# Nanobody swaps against a polyprenyl synthetase

The target is polyprenyl synthetase from *Veillonella tobetsuensis*.

Target sequence: MQMEDVYRIDQGIERYMIKTQKKTADFMEGCMELGGLLGGWSSEEIGYLKQYGHALGMAFQITDDIMDYRETSDTTGKPVGNDLREGLLTYPLLSIVNETNKDQLLEDIQNLNHGGNEQDIIDYVIDRGGIDNTLRVAQQYCDDALSALQAIRDFEGKEFLVLAVQNLADRKV

Starting nanobody, numbered sequentially along the chain: QVQLVESGGGLVQPGRSLRLSCAASGYSIGFFGMAWYRQAPGKQRELVASISSIGLTKYADSVKGRFTISRDNGKNTVYLQMNSLKPEDTAVYYCNVGFDQYWGQGTQVTVSS

This is the structural model for those sequences.
Amino acid sequence: MQMEDVYRIDQGIERYMIKTQKKTADFMEGCMELGGLLGGWSSEEIGYLKQYGHALGMAFQITDDIMDYRETSDTTGKPVGNDLREGLLTYPLLSIVNETNKDQLLEDIQNLNHGGNEQDIIDYVIDRGGIDNTLRVAQQYCDDALSALQAIRDFEGKEFLVLAVQNLADRKV
Amino acid sequence: QVQLVESGGGLVQPGRSLRLSCAASGYSIGFFGMAWYRQAPGKQRELVASISSIGLTKYADSVKGRFTISRDNGKNTVYLQMNSLKPEDTAVYYCNVGFDQYWGQGTQVTVSS
């Protein structure tokens, strides 16, 4: 999934969501399923726990990808835009791709290793609303996670699952 | 790029039913929440029903018990079953992907005697 995926800008959102599911959401879902099984929960309750884990994992990874577009102060000069320089396309960029700009964007990305400027691409994505697009999708998954929990009876520890979603939502602001 | 095409609107008498469809193309809708909105003449667009990526539904109070939203991810399509229609349901109905990023052209529903 390396070189072929790196430059598949025209199929990007669906491929990104599948990758994100396999990378993070399936793991979170599995953790919740195991917890429910060990706790002796019903299949229906485990189903809602799995939905929570899936949604939280999606929101987590999508939010993490926003952070790669936001320049932050580092004590050691950690590079910004690492994923983009490696040709790893994430939701902020993919969300603003259209038929008009895709060829130029692809060329600019490919030129990053030939003197191109990643900040120009980052600024373009931000200017076209790529961060805002991404925040909206991340919030959808946060809302889905909370909705899945509301379908489950109250139990000791439920507040920590709610807190996990709230902490994630607070960080993307 | 995503395209949304609504269909199934028309003129019906009060008390009758209609089923709206929203066919999506461009990419799979299964990762996103979907919603139906409506806009009556001179009114703001209002949420009618939504369905999350995991199948959880919400409805406006004015349509609860009468309307049902559903999705068929295999056909990349979202539906709105509208029963017991009232003149107040007259509006253009729009489908939407998630967070207002993608909209259809709308389909007219007119309920009159």

All structures and binding effects here are computed rather than measured.

## Candidate 1

Are the binder swaps F31→W (CDR1), S53→I (CDR2) and F99→T (CDR3) together a predicted upgrade over the starting design for binding?

Result: Yes, they are a predicted upgrade, and this candidate becomes the baseline. W31 keeps phenylalanine's packing against target M17, I18 and Q21 and its backbone hydrogen bond to Y141. Its larger ring also reaches target M58 and donates a hydrogen bond to E14.

I53 trades serine's hydrogen bond to target D144 for a backbone one and rests against Y141. T99 keeps target V137 but gives up R136 and Q140. Binder S28 and I54 gain hydrogen bonds to target E14 and D144, respectively. No single swap can take the credit.

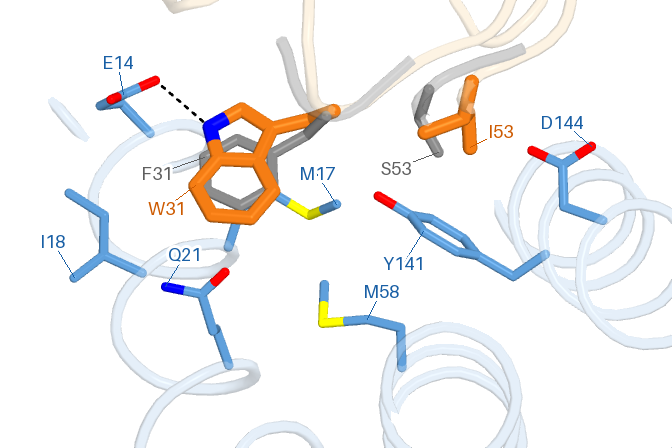
F31→W and S53→I, with old side chains gray, new ones orange, and target residues, including E14, M58, Y141 and D144, blue. Only one of the repeated predictions is pictured each time, with dashes for its possible hydrogen bonds; the discussion ignores those that don't recur across predictions.

## Candidate 2

Does Y27→N in CDR1 compromise predicted binding relative to the baseline?

Result: No, the prediction roughly matches the baseline, which stays. Tyrosine only grazes target E14, whereas asparagine hydrogen-bonds to that residue's backbone and lies against I13. Binder T99 gains target R136, but binder F32 loses target I13 and M17, so gains and losses may cancel.

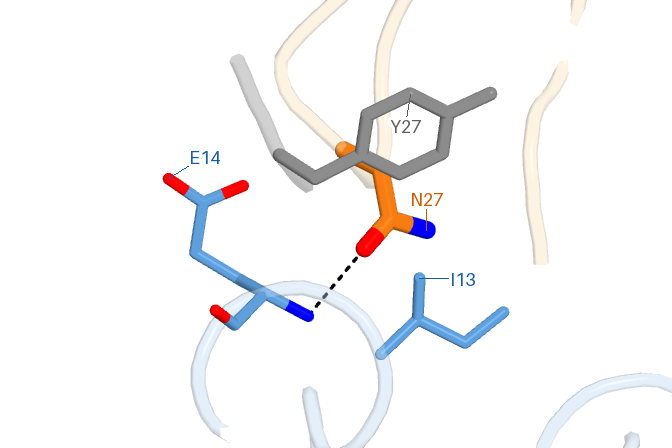
Y27→N beside target I13 and E14.

## Candidate 3

Would T99→N in CDR3 leave the nanobody binding any differently from the baseline?

Result: No, essentially no differently in the prediction, so T99 stays. Both small polar side chains sit against target V137. Asparagine adds a hydrogen bond to target Y91, which may only repay the cost of shedding water.

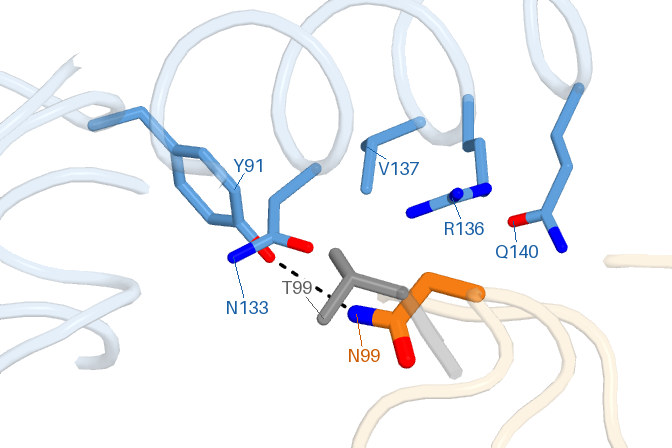
T99→N among target Y91, R136, V137 and Q140.

## Candidate 4

Are F32→D and G33→L in CDR1, with I54→F in CDR2, expected to be affinity-enhancing or affinity-reducing?

Result: They are expected to be sharply reducing and are dropped. In the baseline, F32 nestles against target I13, M17, Y91 and V137, G33's backbone bonds to target Q140, and I54 meets target D144 and S147. The candidate cannot be placed reliably on the target. A charge in a largely hydrophobic patch, or added bulk at the other sites, could be responsible.

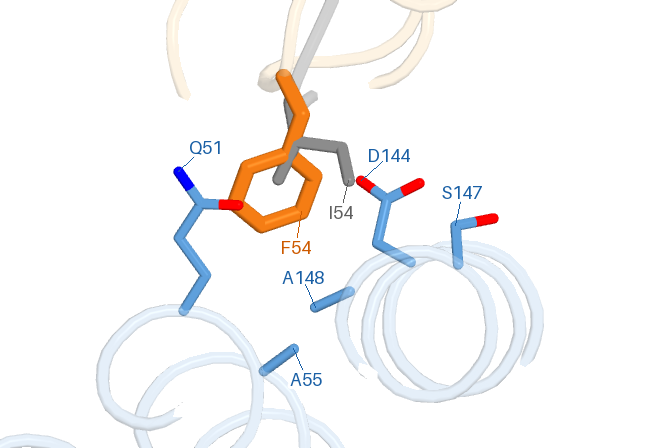
I54→F overlaid on the baseline pose, near target Q51, D144 and S147.

## Candidate 5

Are G33→N (CDR1), I54→L (CDR2) and D100→L (CDR3) an upgrade over the baseline for binding?

Result: No, they are a large predicted downgrade, and the baseline stands. No trustworthy binding arrangement emerges. Binder D100 has no consistent target contact to lose, so suspicion falls more on G33 and I54, whose backbones bond to target Q140 and D144, though this candidate cannot separate the swaps.

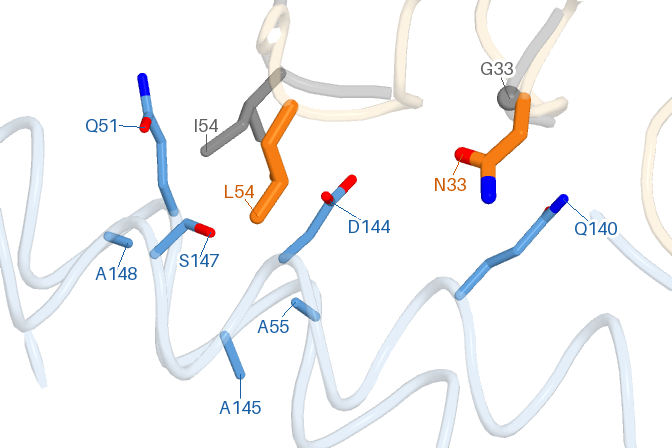
I54→L and G33→N overlaid on the baseline pose, near target Q140, D144 and S147.

## Candidate 6

Do F32→Y in CDR1 and T99→S and Y102→R in CDR3 compromise binding relative to the baseline?

Result: Yes, they severely compromise predicted binding, and none is kept. Binder F32 and T99 normally share target V137, while F32 and binder Y102 share target I13. Each swap makes these hydrophobic contacts more polar, a plausible cause, but the new geometry is too uncertain to check.

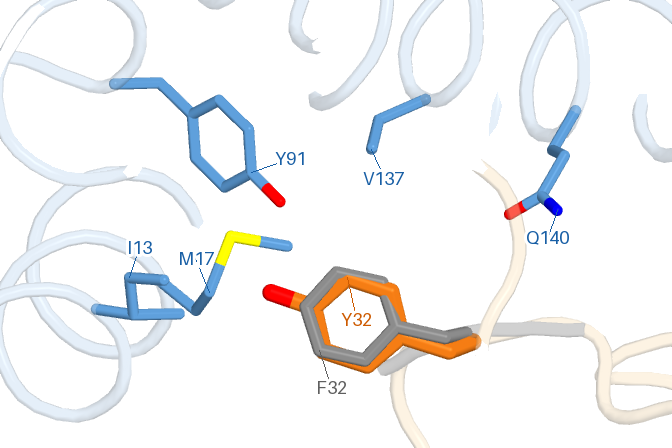
F32→Y overlaid on the baseline pose, among target I13, M17, Y91 and V137.

## Candidate 7

Would G33→N alone, in CDR1, leave the nanobody binding any differently from the baseline?

Result: Yes, far more weakly by prediction, so glycine stays. Its backbone hydrogen-bonds to target Q140, while the asparagine version finds no convincing fit. That close approach probably leaves little room for a side chain, or needs a backbone shape that favors glycine. This swap alone could account for candidate 5.

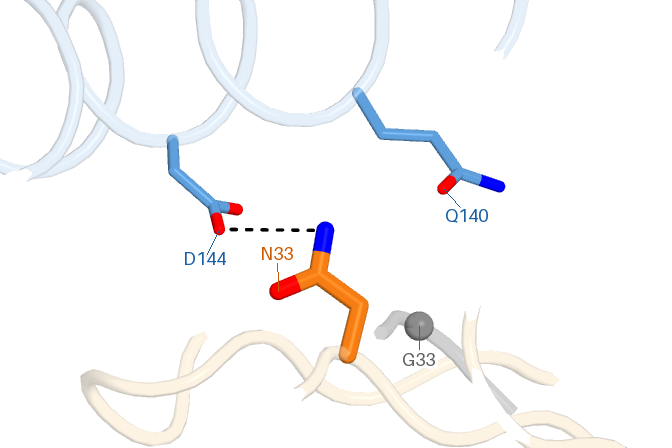
G33→N beside target Q140 and D144.

## Candidate 8

Is S28→V in CDR1 expected to be affinity-enhancing or affinity-reducing?

Result: It is expected to be strongly reducing and is discarded. Serine hydrogen-bonds to target E14 through both backbone and side chain. Valine has no hydroxyl and would put a branched hydrocarbon beside the carboxylate, which may be why no dependable complex is modelled.

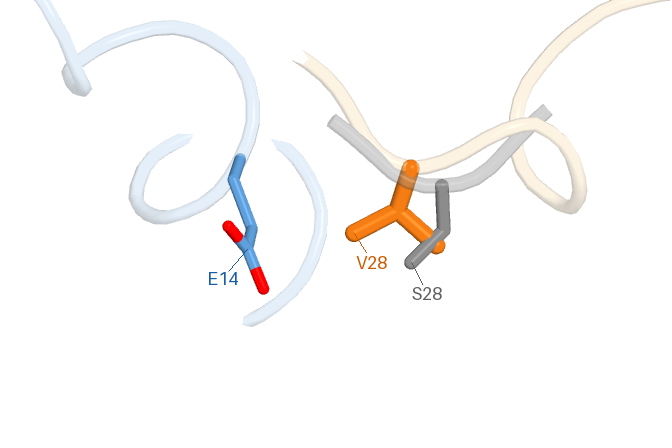
S28→V beside target E14.

## Candidate 9

Are I53→K and I54→H in CDR2, with Y102→I in CDR3, an upgrade over the baseline for binding?

Result: No, they are a steep predicted downgrade, and the baseline holds. The original isoleucines cover target Y141, D144 and S147, and binder Y102 leans on target I13. Lysine might seem suited to the acidic D144, but the candidate's placement is unresolved, so contacts cannot identify the cause.

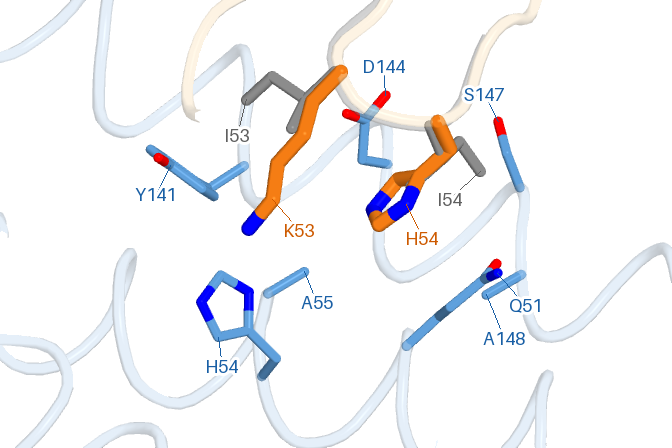
I53→K and I54→H overlaid on the baseline pose, near target Q51, Y141 and D144.

## Candidate 10

Does I54→S in CDR2 compromise binding relative to the baseline?

Result: No, it is a large predicted improvement and becomes the baseline. Isoleucine presses hydrocarbon against the target's polar D144 and S147. Serine keeps the backbone bond to D144, fits against target Q51, and hydrogen-bonds to both through its hydroxyl.

This polar match appears to outweigh losses elsewhere: binder F32 leaves target M17, and binder S52 and I53 lose hydrogen bonds to D144.

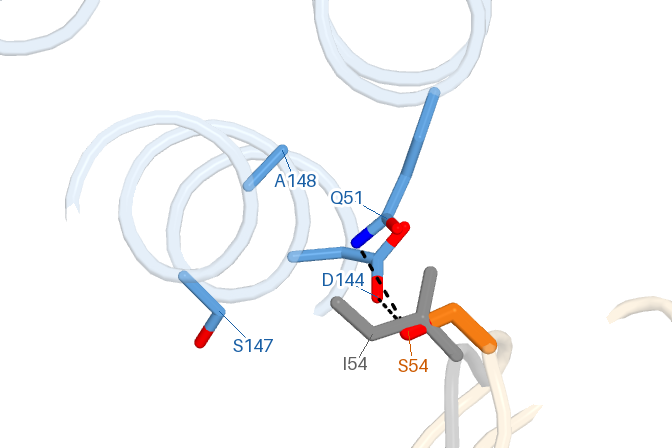
I54→S among target Q51, D144 and S147.

## Candidate 11

Would L56→I in CDR2 leave the nanobody binding any differently from the baseline?

Result: No, predicted binding is essentially unchanged, and L56 stays. The isomers are similarly hydrophobic, and each only brushes target S147. Binder S54 loses its packing against target Q51, apparently at little cost.

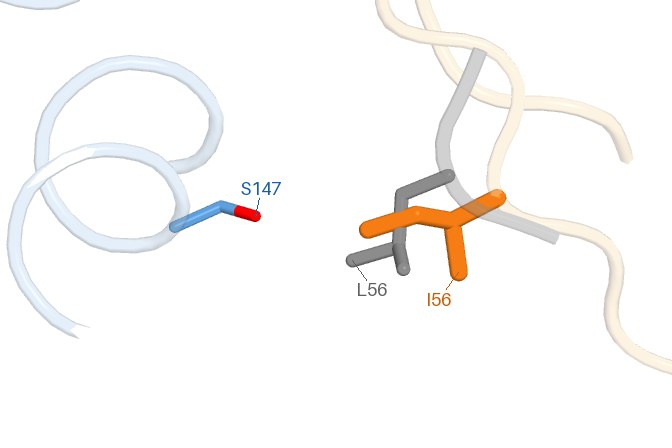
L56→I beside target S147.

## Candidate 12

Are W31→D in CDR1 and I53→R and S54→H in CDR2 expected to be affinity-enhancing or affinity-reducing?

Result: They are expected to be heavily reducing and are not carried forward. With no reliable model of the complex, the causes are conjecture. Aspartate removes the ring that covers target M17, I18, Q21 and M58 and may repel E14. Arginine replaces compact packing against target Q140 and Y141, and histidine may be too bulky for serine's place between target Q51 and D144.

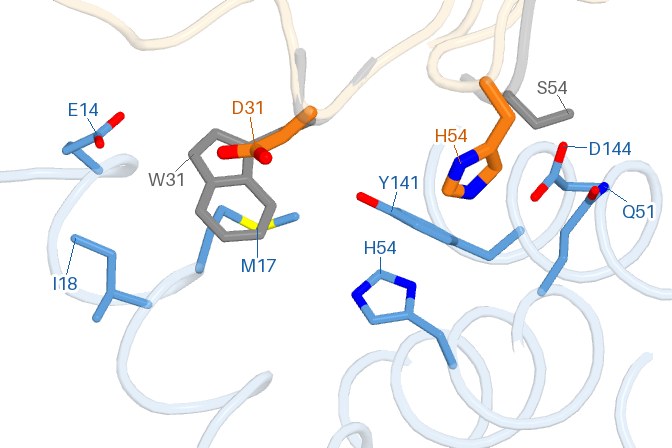
W31→D and S54→H overlaid on the baseline pose, near target E14, M17, Q51 and D144.

## Candidate 13

Is S52→E in CDR2 an upgrade over the baseline for binding?

Result: No, it is a major predicted downgrade, so S52 stays. Serine lies just within reach of target D144. A longer, negatively charged glutamate would probably crowd or repel that aspartate, although the candidate has no settled orientation to confirm this.

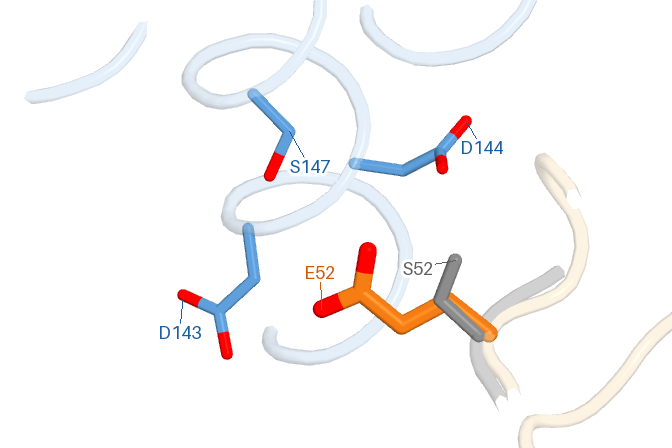
S52→E overlaid on the baseline pose, near target D143, D144 and S147.

## Candidate 14

Does L56→N in CDR2 compromise binding relative to the baseline?

Result: Yes, it greatly compromises predicted binding, and leucine remains. Asparagine turns a glancing contact with target S147 into a hydrogen bond, and binder S52 regains its bond to target D144. However, binder S54 loses packing against target Q51, and binder G98 loses its backbone bond to target Q140. Candidate 11 tolerates the Q51 loss, so the G98 bond is the likelier cost, though contacts hardly explain so large a drop.

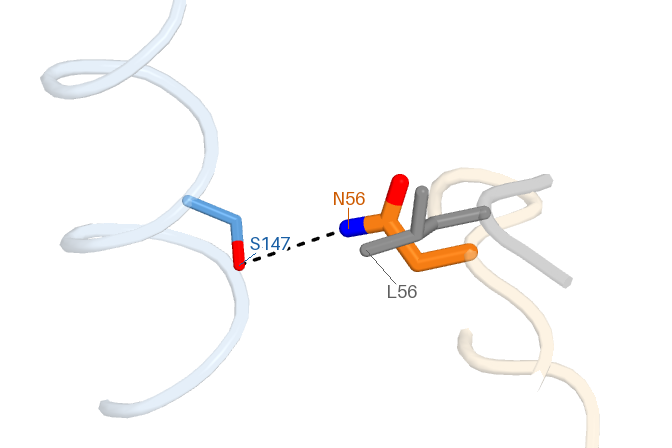
L56→N beside target S147.

## Candidate 15

Would Y27→I in CDR1 leave the nanobody binding any differently from the baseline?

Result: Yes, it is predicted to bind more strongly and becomes the baseline. Tyrosine by now rests against target I13 and E14, while isoleucine keeps only the hydrophobic I13. The gains appear in CDR3, where binder Q101 packs against and hydrogen-bonds to target Y91, and binder Y102 picks up I13 again. The benefit may therefore be indirect, with a compact hydrophobic residue letting the neighboring loop settle.

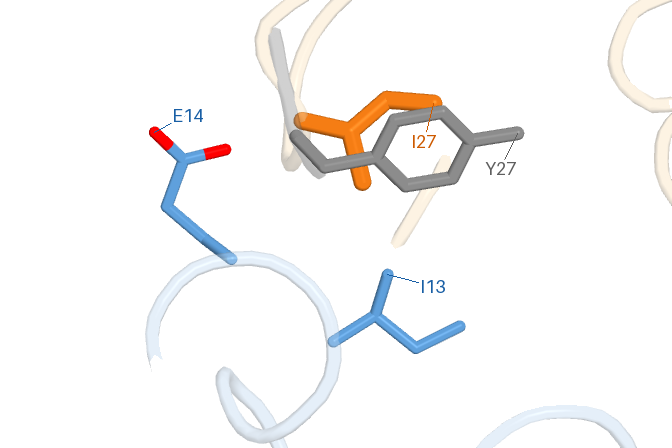
Y27→I beside target I13 and E14.

## Candidate 16

Are W31→F (CDR1), L56→S (CDR2) and Q101→L (CDR3) expected to be affinity-enhancing or affinity-reducing?

Result: They are expected to be reducing, and the baseline stays. F31 retains most of tryptophan's contacts but loses target M58 and the E14 hydrogen bond. L101 keeps target S95 while losing Y91 and N133, and S56, like leucine, only skims target S147. Binder S28 also loses a bond to E14, and binder Y102 leaves target I13. The losses point toward positions 31 and 101 without isolating either.

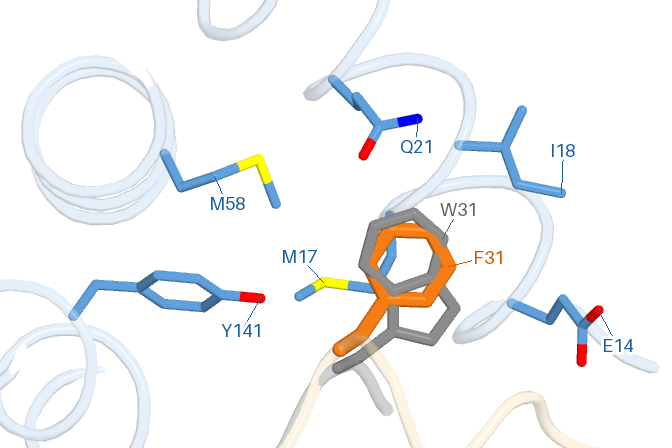
W31→F among target E14, M17, M58 and Y141.

## What the target wants

The best design is candidate 15, which carries Y27→I, F31→W, S53→I, I54→S and F99→T. It is predicted to bind far better than the start, with a confidently modelled interface.

Final sequence: QVQLVESGGGLVQPGRSLRLSCAASGISIGWFGMAWYRQAPGKQRELVASISISGLTKYADSVKGRFTISRDNGKNTVYLQMNSLKPEDTAVYYCNVGTDQYWGQGTQVTVSS

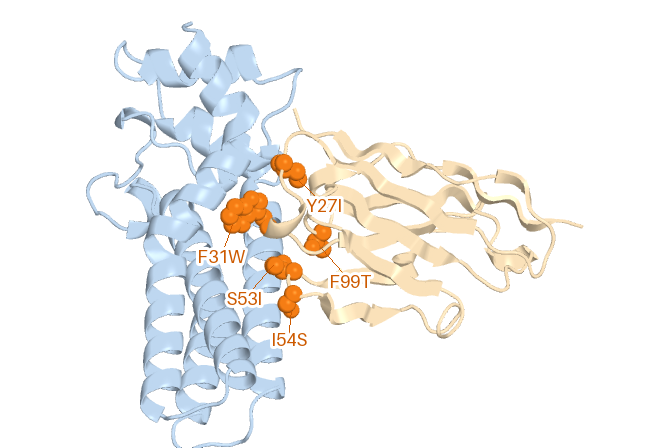
The final complex, with the target pale blue, the binder pale orange and side chains that differ from the start as orange spheres.

In CDR1, the predictions favor isoleucine at 27 against target I13, serine at 28 for target E14, and glycine at 33 beside target Q140. They also favor tryptophan at 31 over the target's M17, I18 and M58 patch and phenylalanine at 32 against its Y91 and V137, although both preferences rest on combined swaps.

In CDR2, the clearest predicted gain comes from a small hydroxyl side chain at 54, bonding to target Q51 and D144, while binder I53 covers target Q140 and Y141. Position 56 accepts leucine or isoleucine. In CDR3, threonine or asparagine serves at 99, and the favored design sets glutamine at 101 against target Y91 and tyrosine at 102 against target I13.

The predictions disfavor valine at 28, added bulk at 33, an acidic side chain at 52 and asparagine at 56. They do not reward every new hydrogen bond, so each should be weighed against the contacts lost elsewhere.